# Side-chain changes in a minibinder against acylphosphatase

The target was an acylphosphatase from Alphaproteobacteria.

Target sequence: MTLLSSITTIHLKVYGKVQGVSYRYWVKENAIKLGISGWVKNKDDKTVEIIANGTQAHIDSFIESCNIGSENSEVQKVDILLIDKVGHGGSFPLSDFQILYDNLSDD

Starting binder sequence: DDEKEMIKIFKDAIKVFSSMISSGSSKLSKEEFRKLFHKELNKAKNKRIRKFLVAVYKFMFDIIDILNQ

Predicted starting complex, target first:
């Protein structure tokens, strides 16, 4: 029996020395290589927040890269806050991967 | 020390993998490996241990993909 690939959306929170060390760039570059859509941003609590959508195989590889991080980063923990598996035919509103910056307004 | 912990990590991964194969099931479950992987990563005490964990589990995922072909 052939199984269709499922699409997975994950929500990650990354702790450690992960701001000001090109970590978001590392995340974006790896997401692009894997065809992952979503975003990454720095948080006020010094963590990095990531939303990523892709096949389970690509998401697995992406999580691996997020756990290692850029050369000058020191990842201490990656929490998976949400795993949302969408069956055959699911959708995700973003088609690319973006670095998001802090906003001064409530959005 | 780091070397002892790395040996333990490798042995634990092998035990889970061997258990899955010996069960005689029609497919190998990557979900069990994912859960163990993330649990062990959150316990890693330094980048050296974390890199080793990633290498071991990436290797095991690759083998599972080959065996499921």
């Amino acid at each position: 029996m052939t199984l269709l690939s499922s699409i997975t959306t994950i929500h990650l929170k990354v702790y450690g020395k992960v701001q000001g060390v090109s970590y978001r760039y590392w995340v974006k570059e790896n997401a692009i290589k894997l065809g992952i859509s979503g975003w990454v941003k720095n948080k006020d609590d010094k963590t990095v927040e990531i939303i990523a959508n892709g096949t389970q195989a690509h998401i697995d590889s992406f999580i691996e890269s997020c756990n290692i991080g850029s050369e000058n980063s020191e990842v201490q923990k990656v929490d998976i806050l949400l795993i949302d598996k969408v069956g055959h035919g699911g959708s995700f509103p973003l088609s690319d991967f973006q670095i998001l910056y802090d906003n001064l307004s409530d959005d | 020390d780091d070397e002892k912990e790395m040996i333990k990590i490798f042995k634990d991964a092998i035990k889970v993998f061997s258990s899955m194969i010996s069960s005689g099931s029609s497919k190998l479950s990557k979900e069990e490996f994912r859960k163990l992987f993330h649990k062990e990563l959150n316990k890693a005490k330094n980048k050296r241990i974390r890199k080793f964990l990633v290498a071991v589990y990436k290797f095991m995922f690759d083998i599972i993909d080959i065996l499921n072909q």

All structures and binding outcomes described here were computed rather than measured.

## Binder helices 2 and 3 around target N67

Candidate 1 combined R34Q, N46S, R50L and V54T, which was predicted to harm binding relative to its parent, the starting design. In the parent, binder R34 formed a salt bridge with target D60, and binder R50 hydrogen-bonded to target N67 and the backbone of V75 and Q76. Binder V54 rested against target E64 and I68, while N46, in a binder loop, only grazed target E74. The candidate could not be placed reliably. Losing the arginines' polar contacts was a plausible cause, but no single change could be blamed.

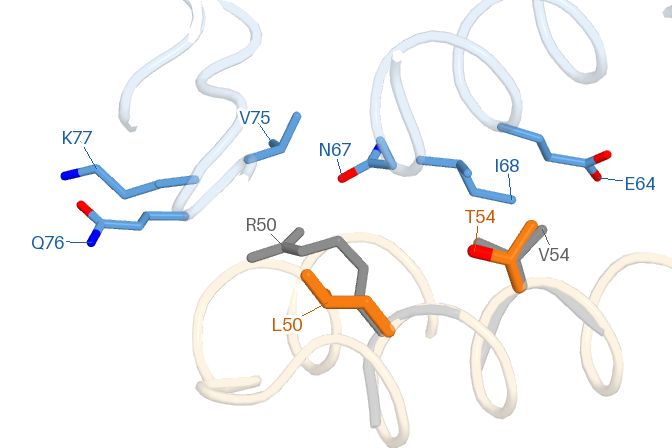
R50L and V54T laid onto the parent's pose, with old side chains in gray, new ones in orange and target residues, including E64, N67, I68 and V75, in blue. In every panel, a dashed line is a polar contact in that particular model; the description keeps to bonds found in a majority of the models.

The computed outcome of R34V, H38R, R50K and K58L in candidate 2 was a loss in target engagement. Besides replacing both arginines, this set removed binder H38 from its place against target I63 and I80, and binder K58 from the fringe of target E64. No dependable model of the complex emerged, and the effects could not be separated.

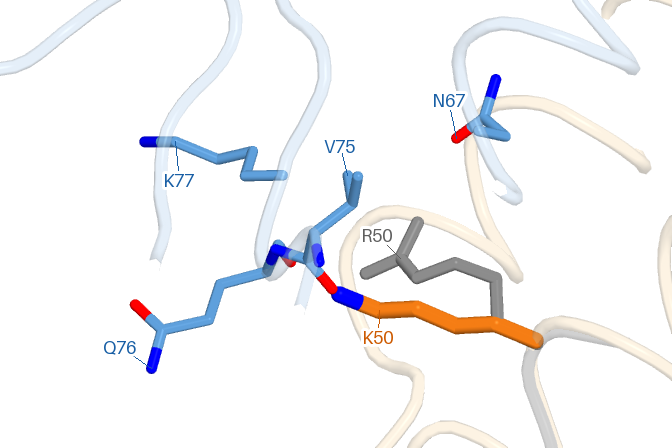
R50K laid onto the parent's pose beside target N67, V75, Q76 and K77.

With R50Y alone, the predicted hold of candidate 3 on the target loosened. Its binding geometry was uncertain. The arginine had reached from binder helix 3 to target N67 and the nearby backbone, and a rigid, neutral ring probably could not reproduce the hydrogen bonds of that flexible, charged donor.

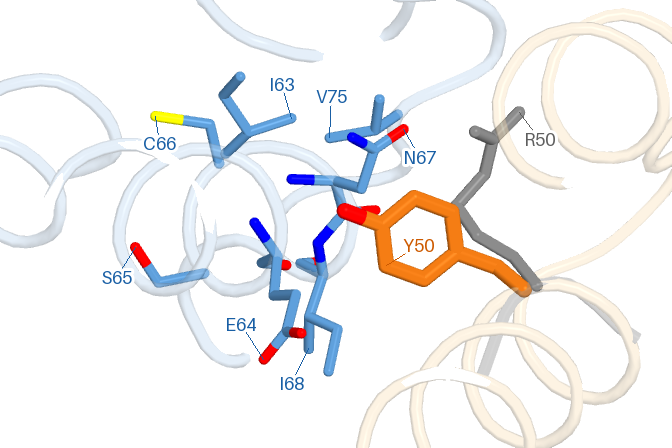
R50Y overlaid on the parent's pose near target E64, N67, I68 and V75.

For binding to the target, L41R in candidate 4 was predicted to be harmful. The leucine, on binder helix 2, had lain against target N67, and no trustworthy contacts could be assigned to the arginine. A long, charged side chain may have been hard to accommodate where a compact nonpolar one had fitted.

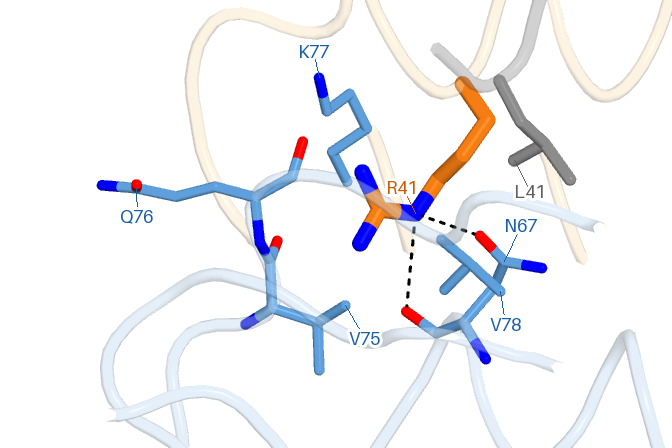
L41R with target N67, V75, Q76, K77 and V78.

Candidate 5 carried N42V, N46V, R50K and V54N, and the modelled outcome was weaker engagement. Binder N42 had touched target K77 and hydrogen-bonded to the backbone of target V78, a bond that a valine side chain cannot make. V54N also put a polar group where the binder had met target I68. Either could have mattered, but the candidate had no reliable placement to inspect.

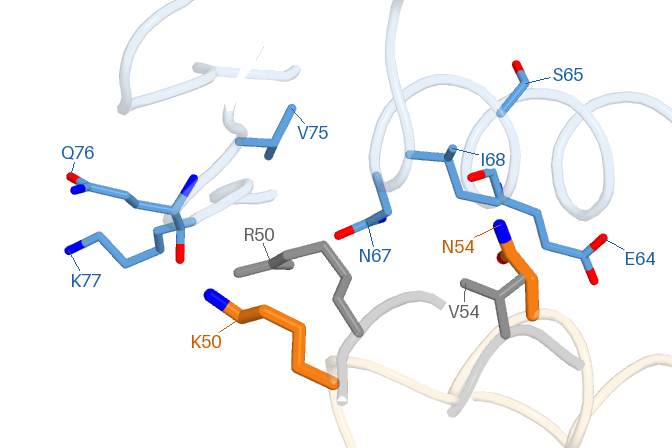
R50K and V54N laid onto the parent's pose near target E64, N67, I68 and V75.

With L41F and K58E, candidate 6 was predicted to hold the target less tightly. How it would sit was unresolved. Phenylalanine might have crowded target N67, and glutamate brought a negative charge near target E64, which the lysine had brushed. The starting design remained the parent.

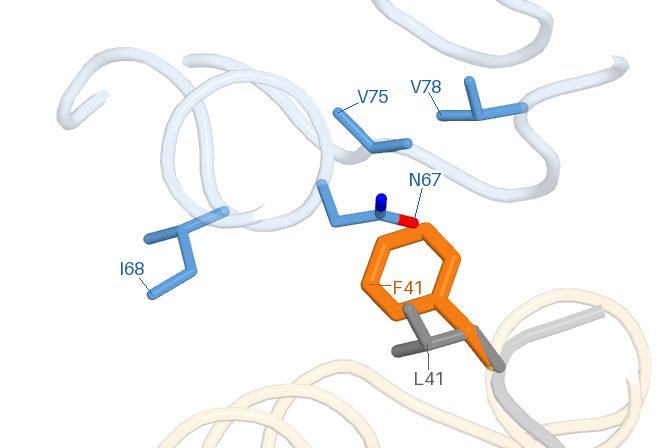
L41F overlaid on the parent's pose with target N67, I68, V75 and V78.

## Binder helix 3 and the target's helix and adjoining loop

R50K on its own, in candidate 7, was beneficial for predicted binding. Like the arginine, the lysine hydrogen-bonded to target N67 and the V75 backbone. It gave up target Q76, but bonded to the N67 backbone and lay against I68, suggesting that its smaller charged tip suited this site better.

Elsewhere, binder H38 met target D60, binder L41 met target E64, and binder N42 gained a hydrogen bond to target N67. Binder K47 lost its backbone bond to target E74, and binder V54 lost touch with target I68. The same change had been present in candidates 2 and 5, where its companions apparently masked the benefit. Candidate 7 became the parent.

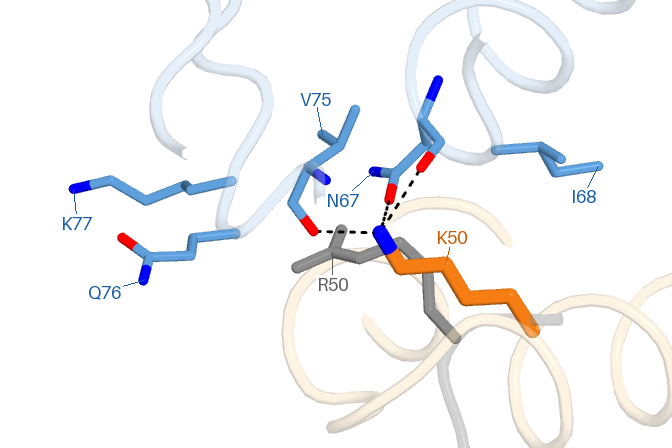
R50K with target N67, I68, V75, Q76 and K77.

The outcome of V54I in candidate 8 was essentially no change in computed engagement. Isoleucine kept the contact with target E64 and reached I68. Binder K51 also met target I68, and binder K47 bonded to the backbone of target E71. However, the contacts just acquired by binder H38, L41 and N42 disappeared, so gains on helix 3 may have been offset on helix 2. The change was not kept.

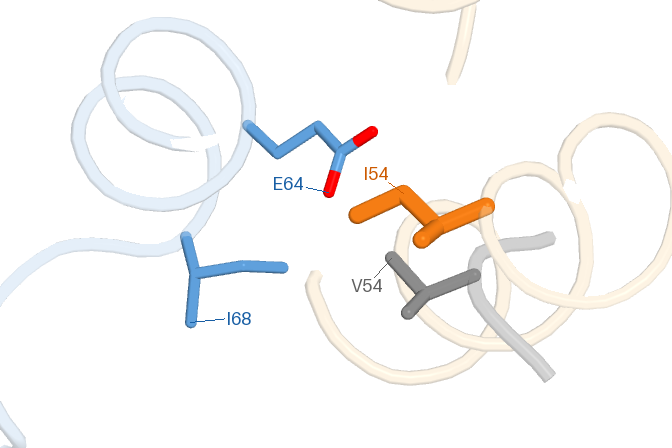
V54I beside target E64 and I68.

With K47N, the modelled hold of candidate 9 loosened sharply. In the parent, binder K47 hydrogen-bonded to the backbone of target I68, S70 and S73 and to the S73 side chain, while lying along E71. Backbone carbonyls in a loop can gather around a lysine's positive tip. Asparagine, shorter and neutral, probably could not fill that role, and no convincing bound arrangement was found.

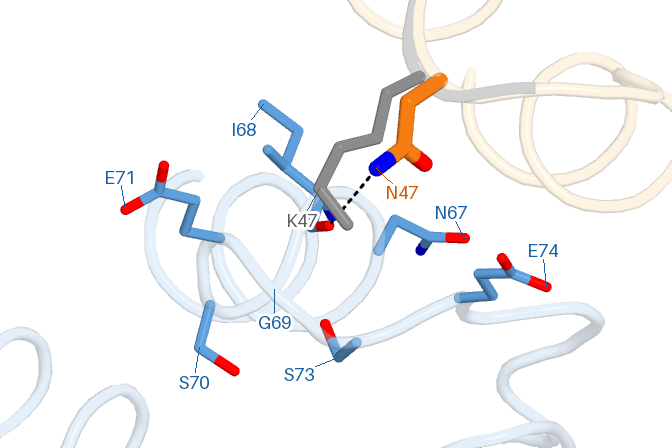
K47N with the target stretch from N67 through E71, plus S73 and E74.

## Binder helix 2 and its neighbours along the target helix

L41K in candidate 10 was predicted to be very harmful to binding. The leucine had been nestled against target E64 and N67, whereas the lysine variant could not be positioned with confidence. Together with L41R, this suggested that the site favored nonpolar packing over positive charge, even with an acidic target residue close by.

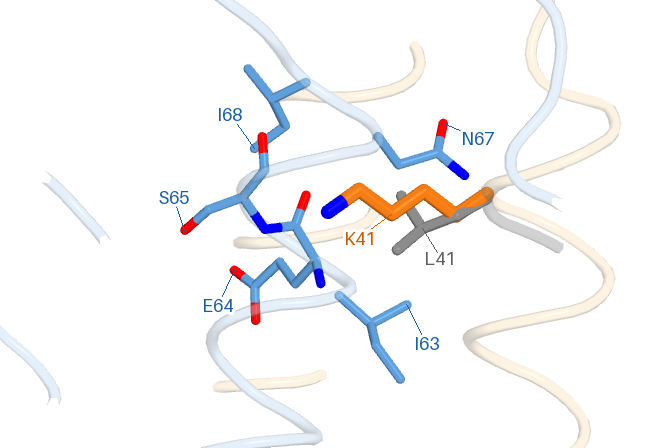
L41K laid onto the parent's pose near target I63, E64, N67 and I68.

For candidate 11, the computed outcome of F37K and N68S was a large improvement in engagement. Binder F37 had simply leaned on target E64. The lysine preserved that contact and added salt bridges to target D60 and E64. Binder H38 also gained a hydrogen bond to target D60, and binder K51 met target I68. Binder position 68 made no lasting target contact before or after, so charge pairing at 37 was the likelier explanation, although the changes were not separated here. Both passed into the new parent.

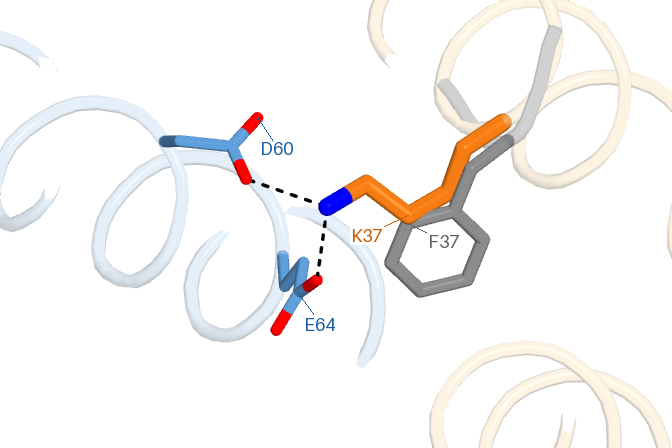
F37K with target D60 and E64.

With H38N, L41E, N42F and K47H, the predicted grip of candidate 12 weakened greatly. The complex was too uncertain to read contacts from. The set altered the binder's contact with target D60, placed an acid beside target E64, removed the amide that bonded to target N67 and V78, and replaced the lysine at the target loop. Each change's share of the loss was unknown.

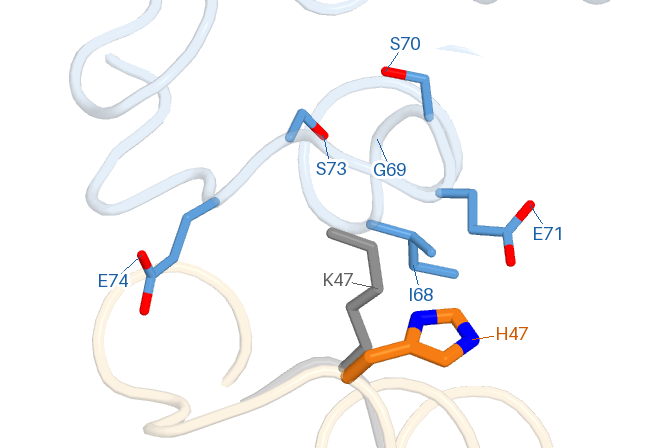
K47H overlaid on the parent's pose near target I68, S70, E71 and S73.

For modelled binding, K37A in candidate 13 was harmful. Alanine made no persistent target contact, so the salt bridges to target D60 and E64 vanished, as did the hydrogen bond from binder H38 to D60. This single change supported the inference that the lysine itself contributed at the acidic patch.

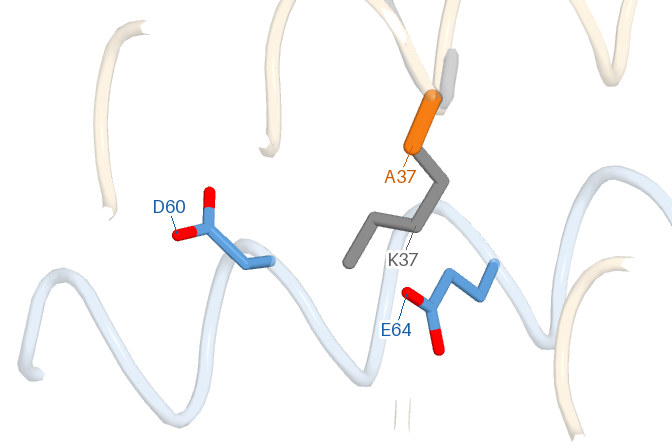
K37A beside target D60 and E64.

The predicted result of K37N, N42L, K47Y and K50S in candidate 14 was a large loss of engagement. The replaced binder residues had supplied salt bridges to target D60 and E64 and hydrogen bonds to target N67, the loop and the V78 backbone. No credible docking remained, consistent with stripping away much of the polar network at once.

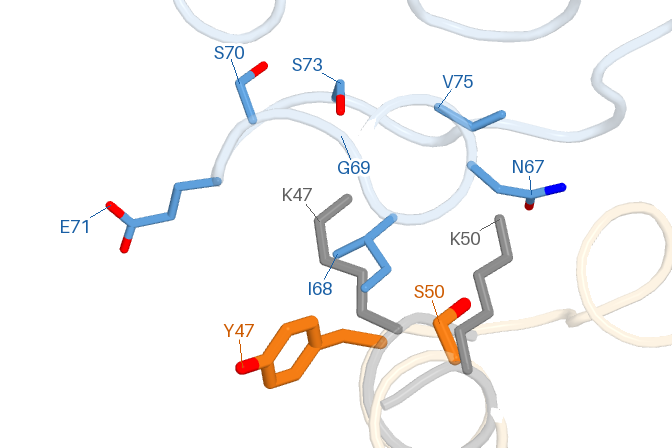
K47Y and K50S laid onto the parent's pose near target N67, I68, S70, S73 and V75.

With L41A, the computed hold of candidate 15 loosened. Where leucine had pressed against target E64 and N67, alanine only skimmed N67. Being nonpolar was apparently insufficient at this position without the bulk to reach the target helix.

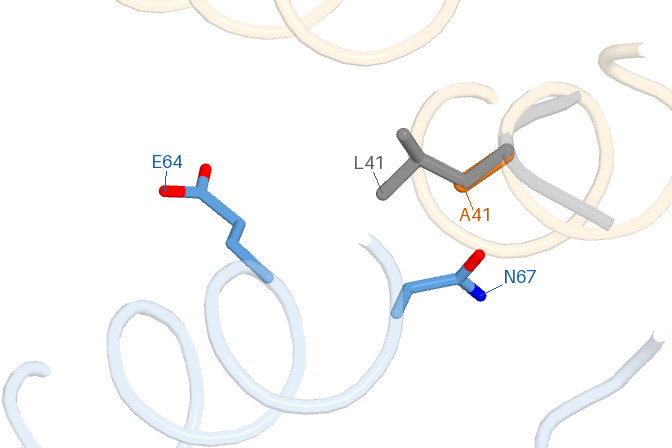
L41A with target E64 and N67.

N42L in candidate 16 was very harmful to predicted binding. The binder's asparagine had hydrogen-bonded to target N67 and the V78 backbone while touching K77, and the variant had no well-defined position on the target. Leucine is similar in size but has no side-chain donor or acceptor, which pointed to the amide's hydrogen bonds as the important feature. Candidate 11 remained the parent.

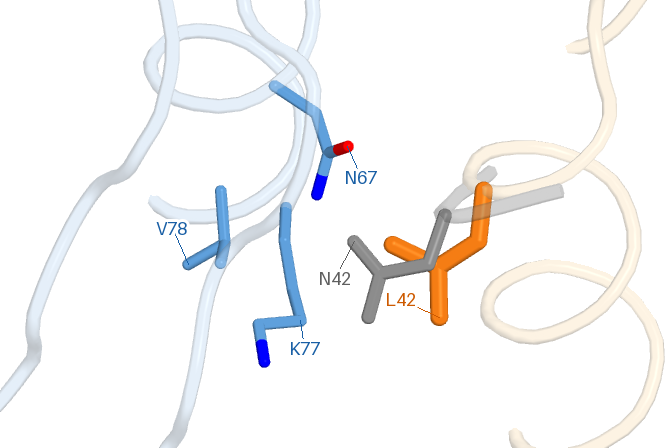
N42L with target N67, K77 and V78.

## The contact face and the positions around it

The outcome of L53V in candidate 17 was no appreciable change in modelled engagement. Neither side chain at this helix 3 position kept contact with the target. The hydrogen bond from binder H38 to target D60 dropped out at no evident cost, suggesting that it was not decisive on its own. The parent was retained.

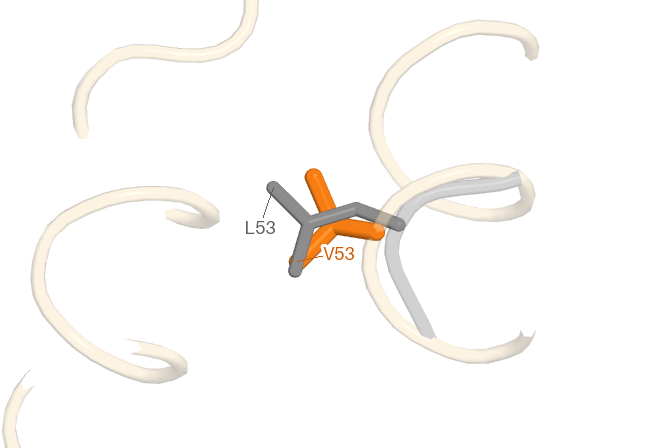
L53V, with no target residue near enough to be drawn.

With S22K, H38Y, V54I and V56L, the predicted hold of candidate 18 tightened. Binder H38 had hydrogen-bonded to target D60 and lain against D60, I63 and E64. Tyrosine kept the bond and rested on target I63 and I80, plausibly matching its hydroxyl to the acid and its ring to the nonpolar patch. Binder I54 reached target I68 as well as E64, although that change had been neutral in an earlier parent. Binder positions 22 and 56 had no sustained target contact in either form. The gain could be assigned only to the set, and all of it was carried forward.

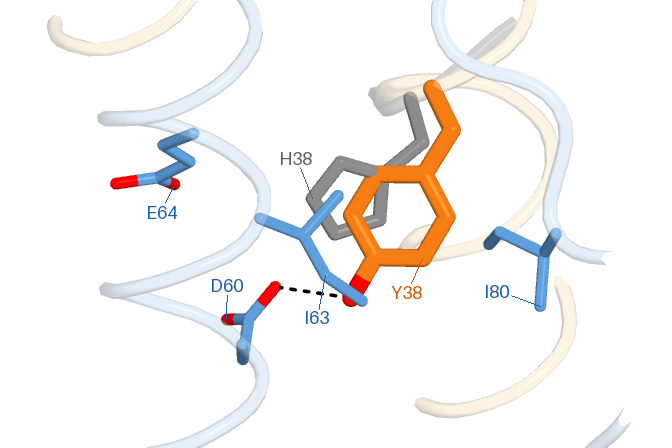
H38Y with target D60, I63, E64 and I80.

For binding to the target, L36I and K37M in candidate 19 were predicted to be very harmful. Methionine still touched target E64 but could not form the lysine's salt bridges. Binder Y38 lost its hydrogen bond to target D60, and binder N42 and K50 lost theirs to the target N67 side chain. New salt bridges from binder R34 and K58 to target E64 evidently did not compensate. Loss of charge at 37 fitted the K37A result, although L36I, which made no regular target contact, might have contributed indirectly.

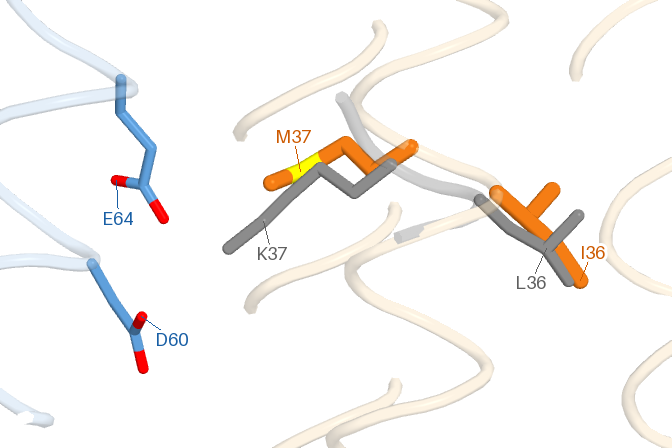
K37M and L36I with target D60 and E64.

## The whole interface

Candidate 18 was the best design overall, with a confidently modelled interface and far better predicted binding than the start. It carried S22K, F37K, H38Y, R50K, V54I, V56L and N68S.

Final binder sequence: DDEKEMIKIFKDAIKVFSSMIKSGSSKLSKEEFRKLKYKELNKAKNKRIKKFLIALYKFMFDIIDILSQ

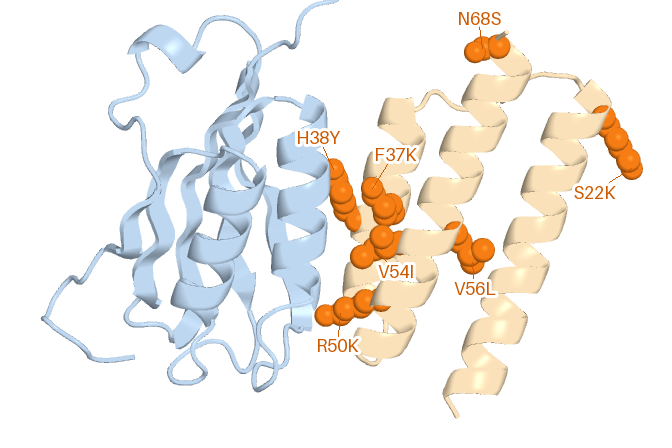
The final complex, with the target in pale blue, the binder in pale orange and side chains that differ from the start as orange spheres.

On binder helix 2, the predictions favored a lysine at 37 to pair with target D60 and E64, a medium-sized nonpolar leucine at 41 against target E64 and N67, and an asparagine at 42 to bond with target N67 and the V78 backbone. Tyrosine at binder position 38 appeared to suit target D60, I63 and I80, but was tested only alongside other changes. Binder E31 paired with target K85 and binder R34 touched target D60, though neither was probed alone.

On binder helix 3, the predictions favored lysines at 47 and 50, whose flexible chains delivered charged hydrogen-bond donors to the target backbone between N67 and V75. Binder K51 and I54 covered target I68, and valine served about as well as isoleucine at 54.

The single changes to avoid, according to the predictions, were alanine at binder position 37, a positive charge or a very small side chain at 41, leucine in place of the amide at 42, a short neutral asparagine at 47, and tyrosine at 50.